The target was the molybdopterin synthase sulfur carrier subunit: MIKVLFFAQTRELVGVDELQLDGEFDTVEAVRCHLVAQEGKWDLALEEGKLLAAVNQSIVPLEHPIQSGDEVAFFPPVTGG

The starting antibody Fv, with its heavy (HC) and light (LC) chains each numbered sequentially: VH: QVQLQESGPGLVKPSETLSLTCTVSGFSIDDHIWHWVRQAPGKGLEWLGVIYPFGRTTYNTPFTSRLTISVDTSKNQFSLKLSSVTAADTAVYYCARDEEIAMAHWGQGTLVTVSS VL: EIVLTQSPDFQSVTPKEKVTITCRASQSVNTLLHWYQQKPDQSPKLLIKHASTLQSGIPSRFSGSGSGTDFTLTINSLEAEDAATYYCQQDLGKWDTFGQGTKLEIK

Predicted structure:
Amino acid sequence: MIKVLFFAQTRELVGVDELQLDGEFDTVEAVRCHLVAQEGKWDLALEEGKLLAAVNQSIVPLEHPIQSGDEVAFFPPVTGG
Amino acid sequence: QVQLQESGPGLVKPSETLSLTCTVSGFSIDDHIWHWVRQAPGKGLEWLGVIYPFGRTTYNTPFTSRLTISVDTSKNQFSLKLSSVTAADTAVYYCARDEEIAMAHWGQGTLVTVSS
Amino acid sequence: EIVLTQSPDFQSVTPKEKVTITCRASQSVNTLLHWYQQKPDQSPKLLIKHASTLQSGIPSRFSGSGSGTDFTLTINSLEAEDAATYYCQQDLGKWDTFGQGTKLEIK
């Protein structure tokens, strides 16, 4: 079971600040693909080239492994301003 | 305060195009998610479609070939066009603003009758 | 497409009673289920978002619960002004969908 968090514009586009996912996911990318498969707002908000991820509050690449009980966060890159 | 107001012809002939506009006041239309929903007399709510920031649209399956939703930022408006209408398209049409996952702001609705 | 089925379709209720309306989804919508109230000749009004979050200005007699496929709207002590049609709605999937509605009338 994985808790997924959304921040900033990613949160605004998907319209929720957290989800619980019951499946088994090997990596952050597996979580992203699972959500993107819903299409609509999900593939808009979670577009690969415009997304950062964190596991348990540490920024990681999408290939980073995850395990049951982890928190995975998605958010856009910080820009100046 | 966000306010939404639908406008357009109340009567449309069969086979023609239904065209409605939602005027948004008190808020910029940019960077927000906008829906169209309709309700036939005595029936339930039917979701028609949505427009996301940057122009991405999603339409309910029965309407994919007939429905267009668009935004005019210079007029702070978004619009609905539904082509090839029939009597089954007679309904009250609502525009709505999605605010963090749900349609929190709705227009008053406008009745459109499809009749010869 | 995710189908939402409400129960009951119609209920005649006595003031001050507890009223329960259910919404069942054809597949999991997680917590992305919302409840609306619509009175005659009015626009729908959002009552509850995310299954259980009560919207500002909505009386505390309204509450929501559930996740996955089974959801409930509860009115703890019905008032006459609560006579309306209630709709559930999901936005997890590509297409939003509404339940068919539940009409409450006062006996």

Nothing here was measured: every structure and outcome came from a prediction model.

The first mutant paired HC T58->V with LC H50->A and, compared with the starting reference, was predicted to reduce affinity. HC T58 had only grazed target G40, while LC H50 had rested against target V16. Alanine may have been too short to replace that contact, but the mutant could not be placed reliably, and neither swap was tested alone.

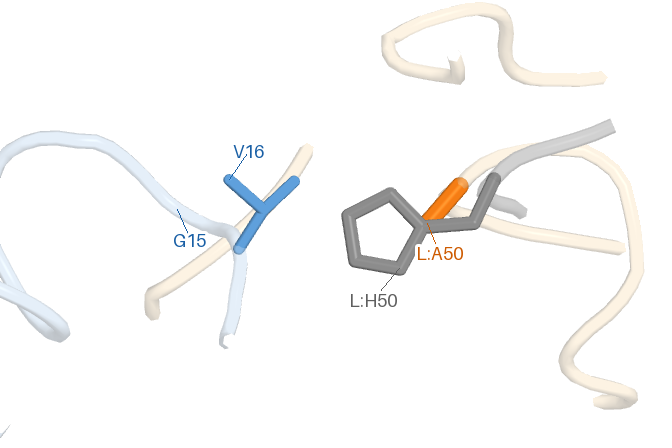
LC H50->A near target G15 and V16, with the old side chain gray, the new one orange and target residues blue. Here and below, any dashes link polar atoms that lie close in one sampled model; some don't hold up in repeat predictions, and the text doesn't count them.

Consider LC N30->D. Predicted affinity rose sharply, and this mutant became the reference. In CDR-L1, asparagine had touched target L19 and hydrogen-bonded to the Q20 backbone. With aspartate the pose shifted, and the residue lay against target L21, hydrogen-bonding to H34 and the D22 backbone. A carboxylate is a good hydrogen-bond acceptor, which plausibly suited these partners.

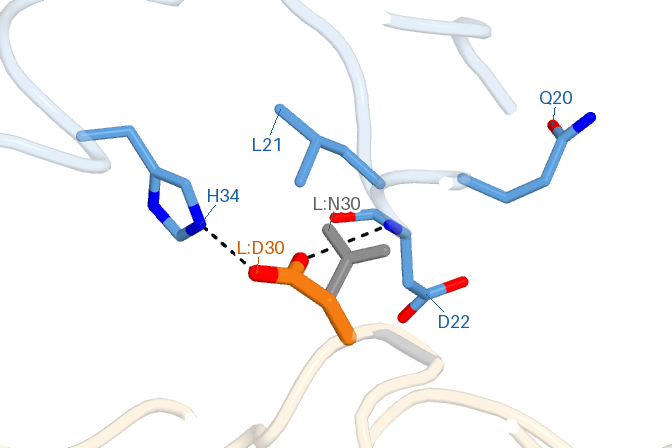
LC N30->D with target Q20, L21, D22 and H34, the old binder overlaid on the new pose.

Think of HC I33->H plus LC T31->N as a predicted upgrade to binding, and both were carried forward. In CDR-H1, isoleucine had hardly reached target G15, whereas histidine hydrogen-bonded to the L13 backbone and met V14 and K41. LC N31 kept threonine's contacts with target Q20 and added a bond between their backbones. Either new hydrogen bond could have helped.

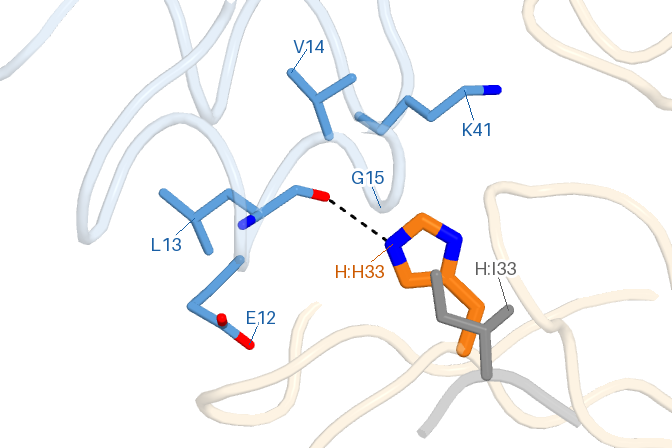
HC I33->H among target L13, V14, G15 and K41.

The mutant carrying HC P53->K and LC D30->N lost a great deal of modelled affinity. Lysine formed a salt bridge with target E12, which proline had only brushed. However, LC N30 returned to the target Q20 backbone, giving up the bonds to D22 and H34. Undoing the earlier gain was the likely cause, though the lysine may have contributed.

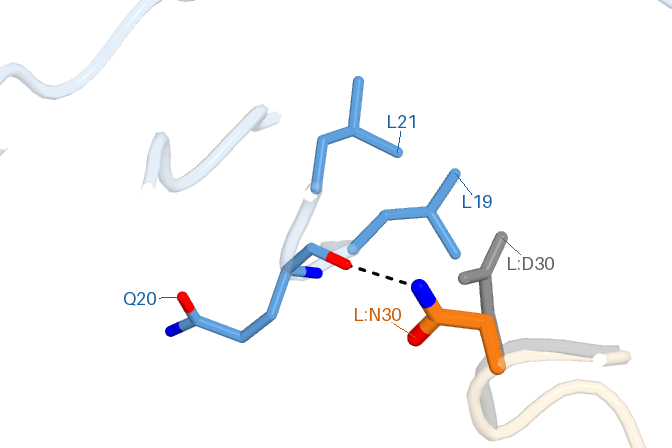
LC D30->N with target L19, Q20 and L21, the old binder overlaid on the new pose.

Per the model, combining HC D31->G, LC D91->T and LC W95->L probably boosted affinity, and this became the reference. The contacts did not explain why. HC position 31 still skimmed target E12, LC position 91 kept its backbone hydrogen bond to target K41, and neither residue at LC position 95 steadily touched the target.

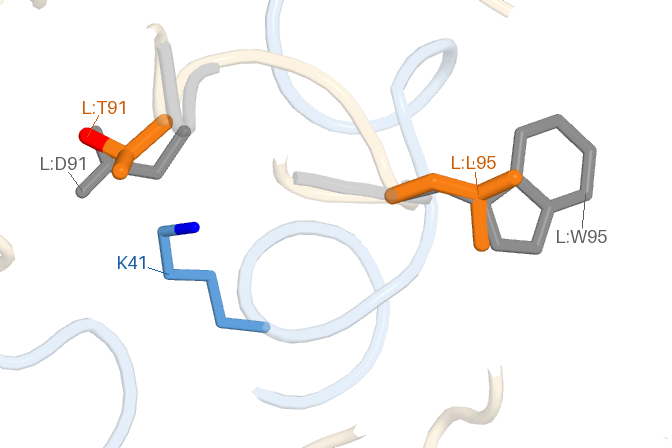
LC D91->T and LC W95->L with target K41.

Once LC G93->L was made, the binder was expected to grip more loosely than the reference. Like glycine, leucine made only glancing contact with target Q38 and K41. Perhaps a bulky hydrophobic group fitted poorly in CDR-L3 with so little to bury itself against.

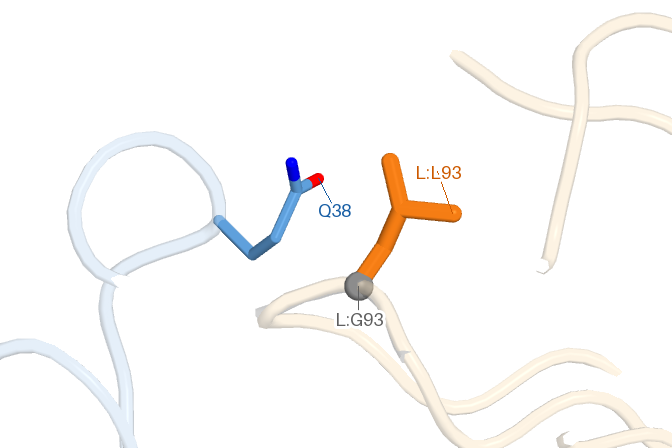
LC G93->L beside target Q38.

HC F54->N was predicted to preserve affinity, leaving the reference unchanged. Both side chains leaned on target L13 from CDR-H2, suggesting that this contact did not require an aromatic ring.

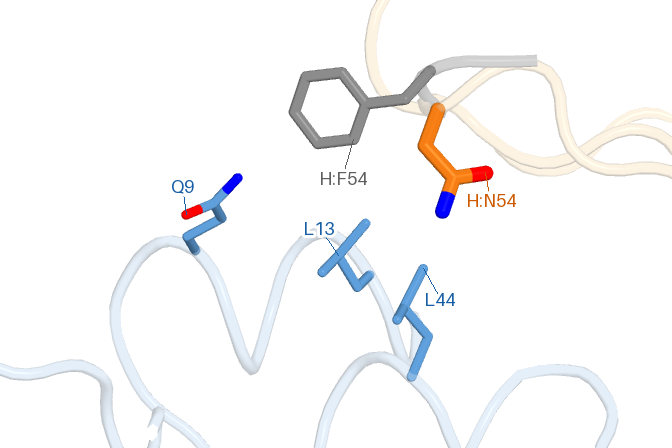
HC F54->N near target Q9, L13 and L44.

Take HC E100->S with HC I101->L, both in CDR-H3. Computed affinity was about level with the reference, and neither swap was kept. Serine retained the backbone bond to target G15 but lost glutamate's salt bridge to R11 and its contacts with V16 and D17. It also removed a negative charge close to target D17, which may have compensated. Leucine covered the same target residues as isoleucine: G15, V16, K41 and W42.

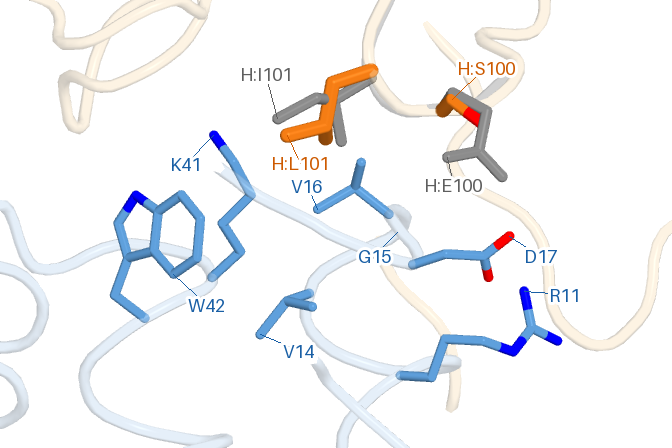
HC E100->S and HC I101->L with target R11, G15, V16, D17, K41 and W42.

Together, HC H33->W, HC R56->H and HC T58->N amounted to a predicted downgrade. Tryptophan spread across more of the target but lacked histidine's bond to the L13 backbone. HC H56 lost arginine's salt bridge to target D43 and its bond to the G40 backbone, while HC position 58 had little contact to lose. The missing polar links offered a plausible explanation, without singling out one swap.

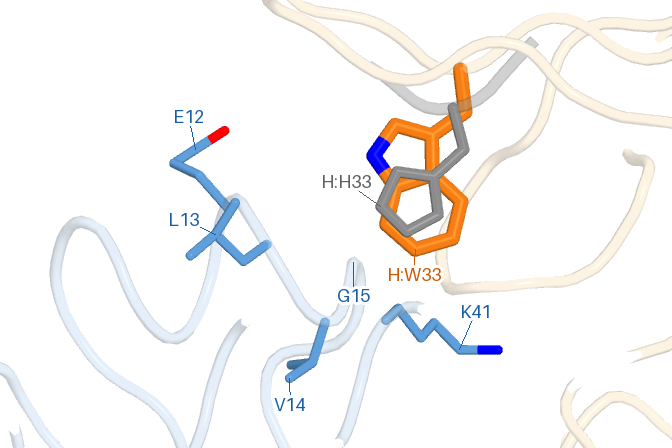
HC H33->W among target L13, V14, G15 and K41.

The LC L92->W mutant lost affinity in the prediction. Leucine had nestled against target Q38 and W42. Tryptophan kept these contacts, hydrogen-bonded to Q38 and also reached target L21, H34 and L35. Elsewhere, though, HC R56 and HC E100 lost hydrogen bonds to the target backbone, so the larger ring may have gained local contact at the expense of the overall fit.

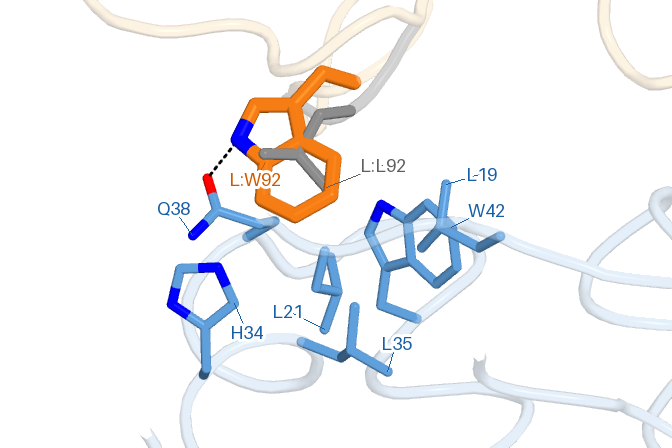
LC L92->W with target L21, H34, L35, Q38 and W42.

According to the model, LC L32->F probably lowered affinity by a wide margin. Both residues sat against target L19 and W42, so the ring found no new partners. HC E100 lost its links to target R11 and D17, but similar losses had been tolerated with serine there. The contacts thus left the large drop unexplained, although crowding by the rigid ring was a possibility.

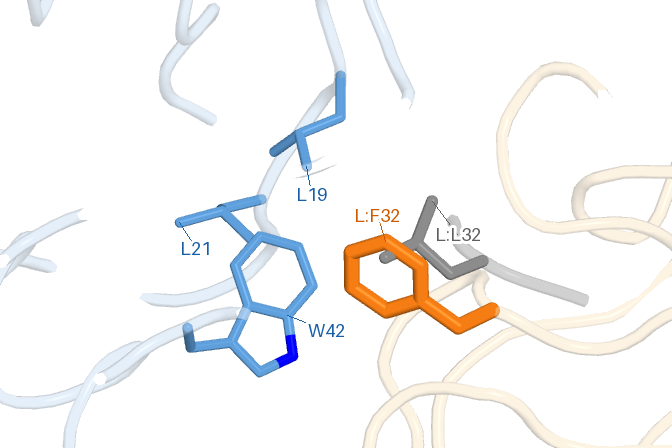
LC L32->F beside target L19, L21 and W42.

With HC I101->L and LC G93->S in place, the binder was expected to hold on about as tightly as the reference, which was retained. Leucine again matched isoleucine's contacts around target V16 and W42, as might be expected of an isomer. The small serine, like glycine, scarcely met target Q38 and K41.

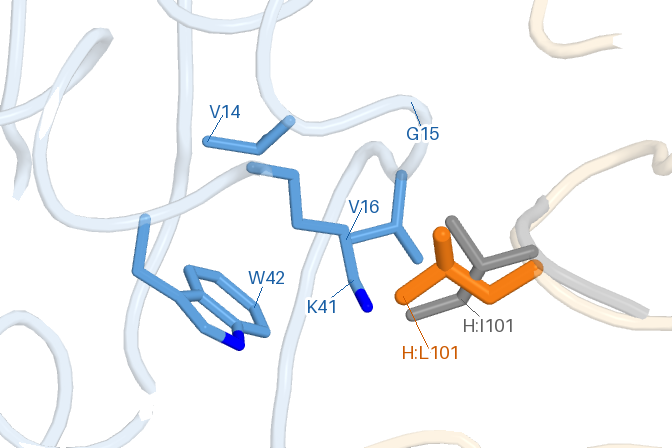
HC I101->L with target G15, V16, K41 and W42.

The combination of HC G31->N, LC N31->Y and LC G93->N was predicted to leave affinity much as it was, and was not adopted. HC position 31 stayed at the fringe of target E12. The tyrosine traded hydrogen bonds to target Q20 for packing along Q20, L21 and D22, while LC N93 gained a hydrogen bond to target Q38. Gains and losses may have cancelled.

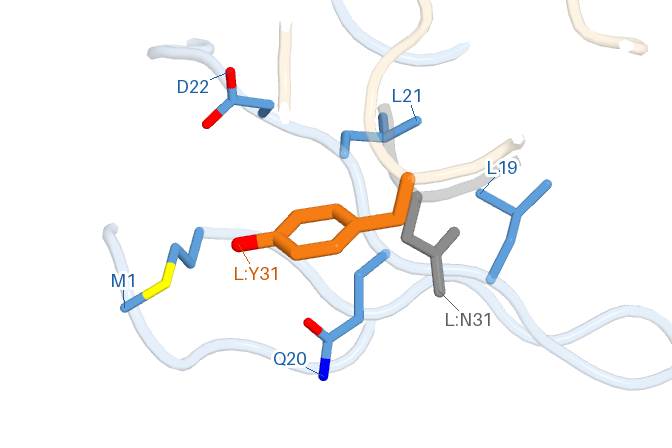
LC N31->Y alongside target Q20, L21 and D22.

Consider LC S28->T. Modelled affinity was neither raised nor lowered appreciably, so the reference stood. Serine's hydrogen bond to target D22 gave way to faint contact with D22 and H34, while LC D96 picked up a salt bridge to target K41. Either the lost bond mattered little or the new bridge may have offset it.

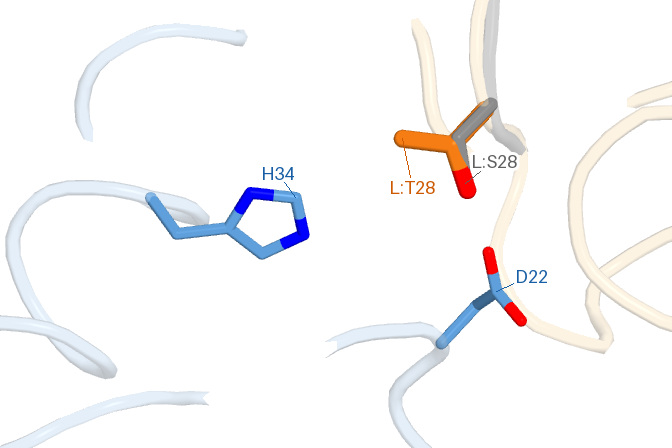
LC S28->T near target D22 and H34.

Think of HC G31->K, HC R56->H and HC I101->Y together as a severe downgrade to predicted binding. Glycine had been peripheral, but arginine had held target G40, D43 and L44, and isoleucine had fitted against target V16 and W42. No dependable pose emerged for the mutant, so a lost salt bridge or an oversized tyrosine remained guesses.

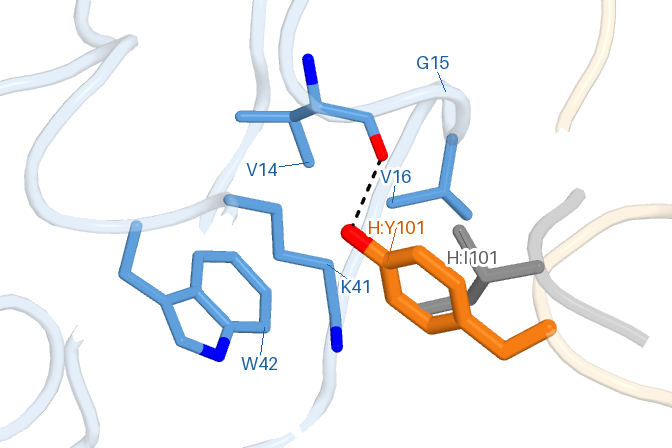
HC I101->Y with target G15, V16, K41 and W42.

The best design carried HC D31->G, HC I33->H, LC N30->D, LC T31->N, LC D91->T and LC W95->L. Its interface was modelled with confidence, and it was predicted to bind far better than the start.

Its sequence: VH: QVQLQESGPGLVKPSETLSLTCTVSGFSIDGHHWHWVRQAPGKGLEWLGVIYPFGRTTYNTPFTSRLTISVDTSKNQFSLKLSSVTAADTAVYYCARDEEIAMAHWGQGTLVTVSS VL: EIVLTQSPDFQSVTPKEKVTITCRASQSVDNLLHWYQQKPDQSPKLLIKHASTLQSGIPSRFSGSGSGTDFTLTINSLEAEDAATYYCQQTLGKLDTFGQGTKLEIK

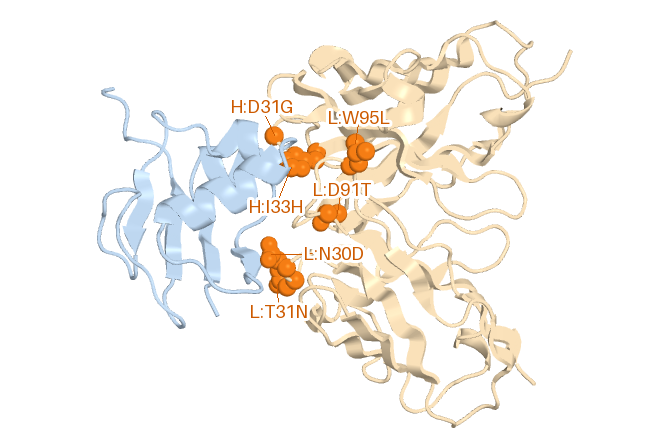
The final complex, with the target pale blue, the binder pale orange and side chains that differ from the start as orange spheres.

For this target, the predictions most clearly favored aspartate at LC position 30, bonding to target H34 and the D22 backbone. They also favored designs with polar side chains that reached other stretches of target backbone: HC H33 at L13, LC N31 at Q20, and HC R56 at G40, with its salt bridge to target D43. Those three were only changed alongside other swaps, and one mutant tolerated tyrosine at LC position 31.

Around target V16, L19 and W42, the model preferred medium-sized aliphatic side chains: leucine at LC positions 32 and 92, and isoleucine or leucine at HC position 101. HC positions 54 and 100 and LC position 28 appeared more forgiving. The predictions argued against aromatic rings at LC positions 32 and 92, against leucine at LC position 93, where small or polar residues were tolerated, and against adding bulk at the cost of existing hydrogen bonds.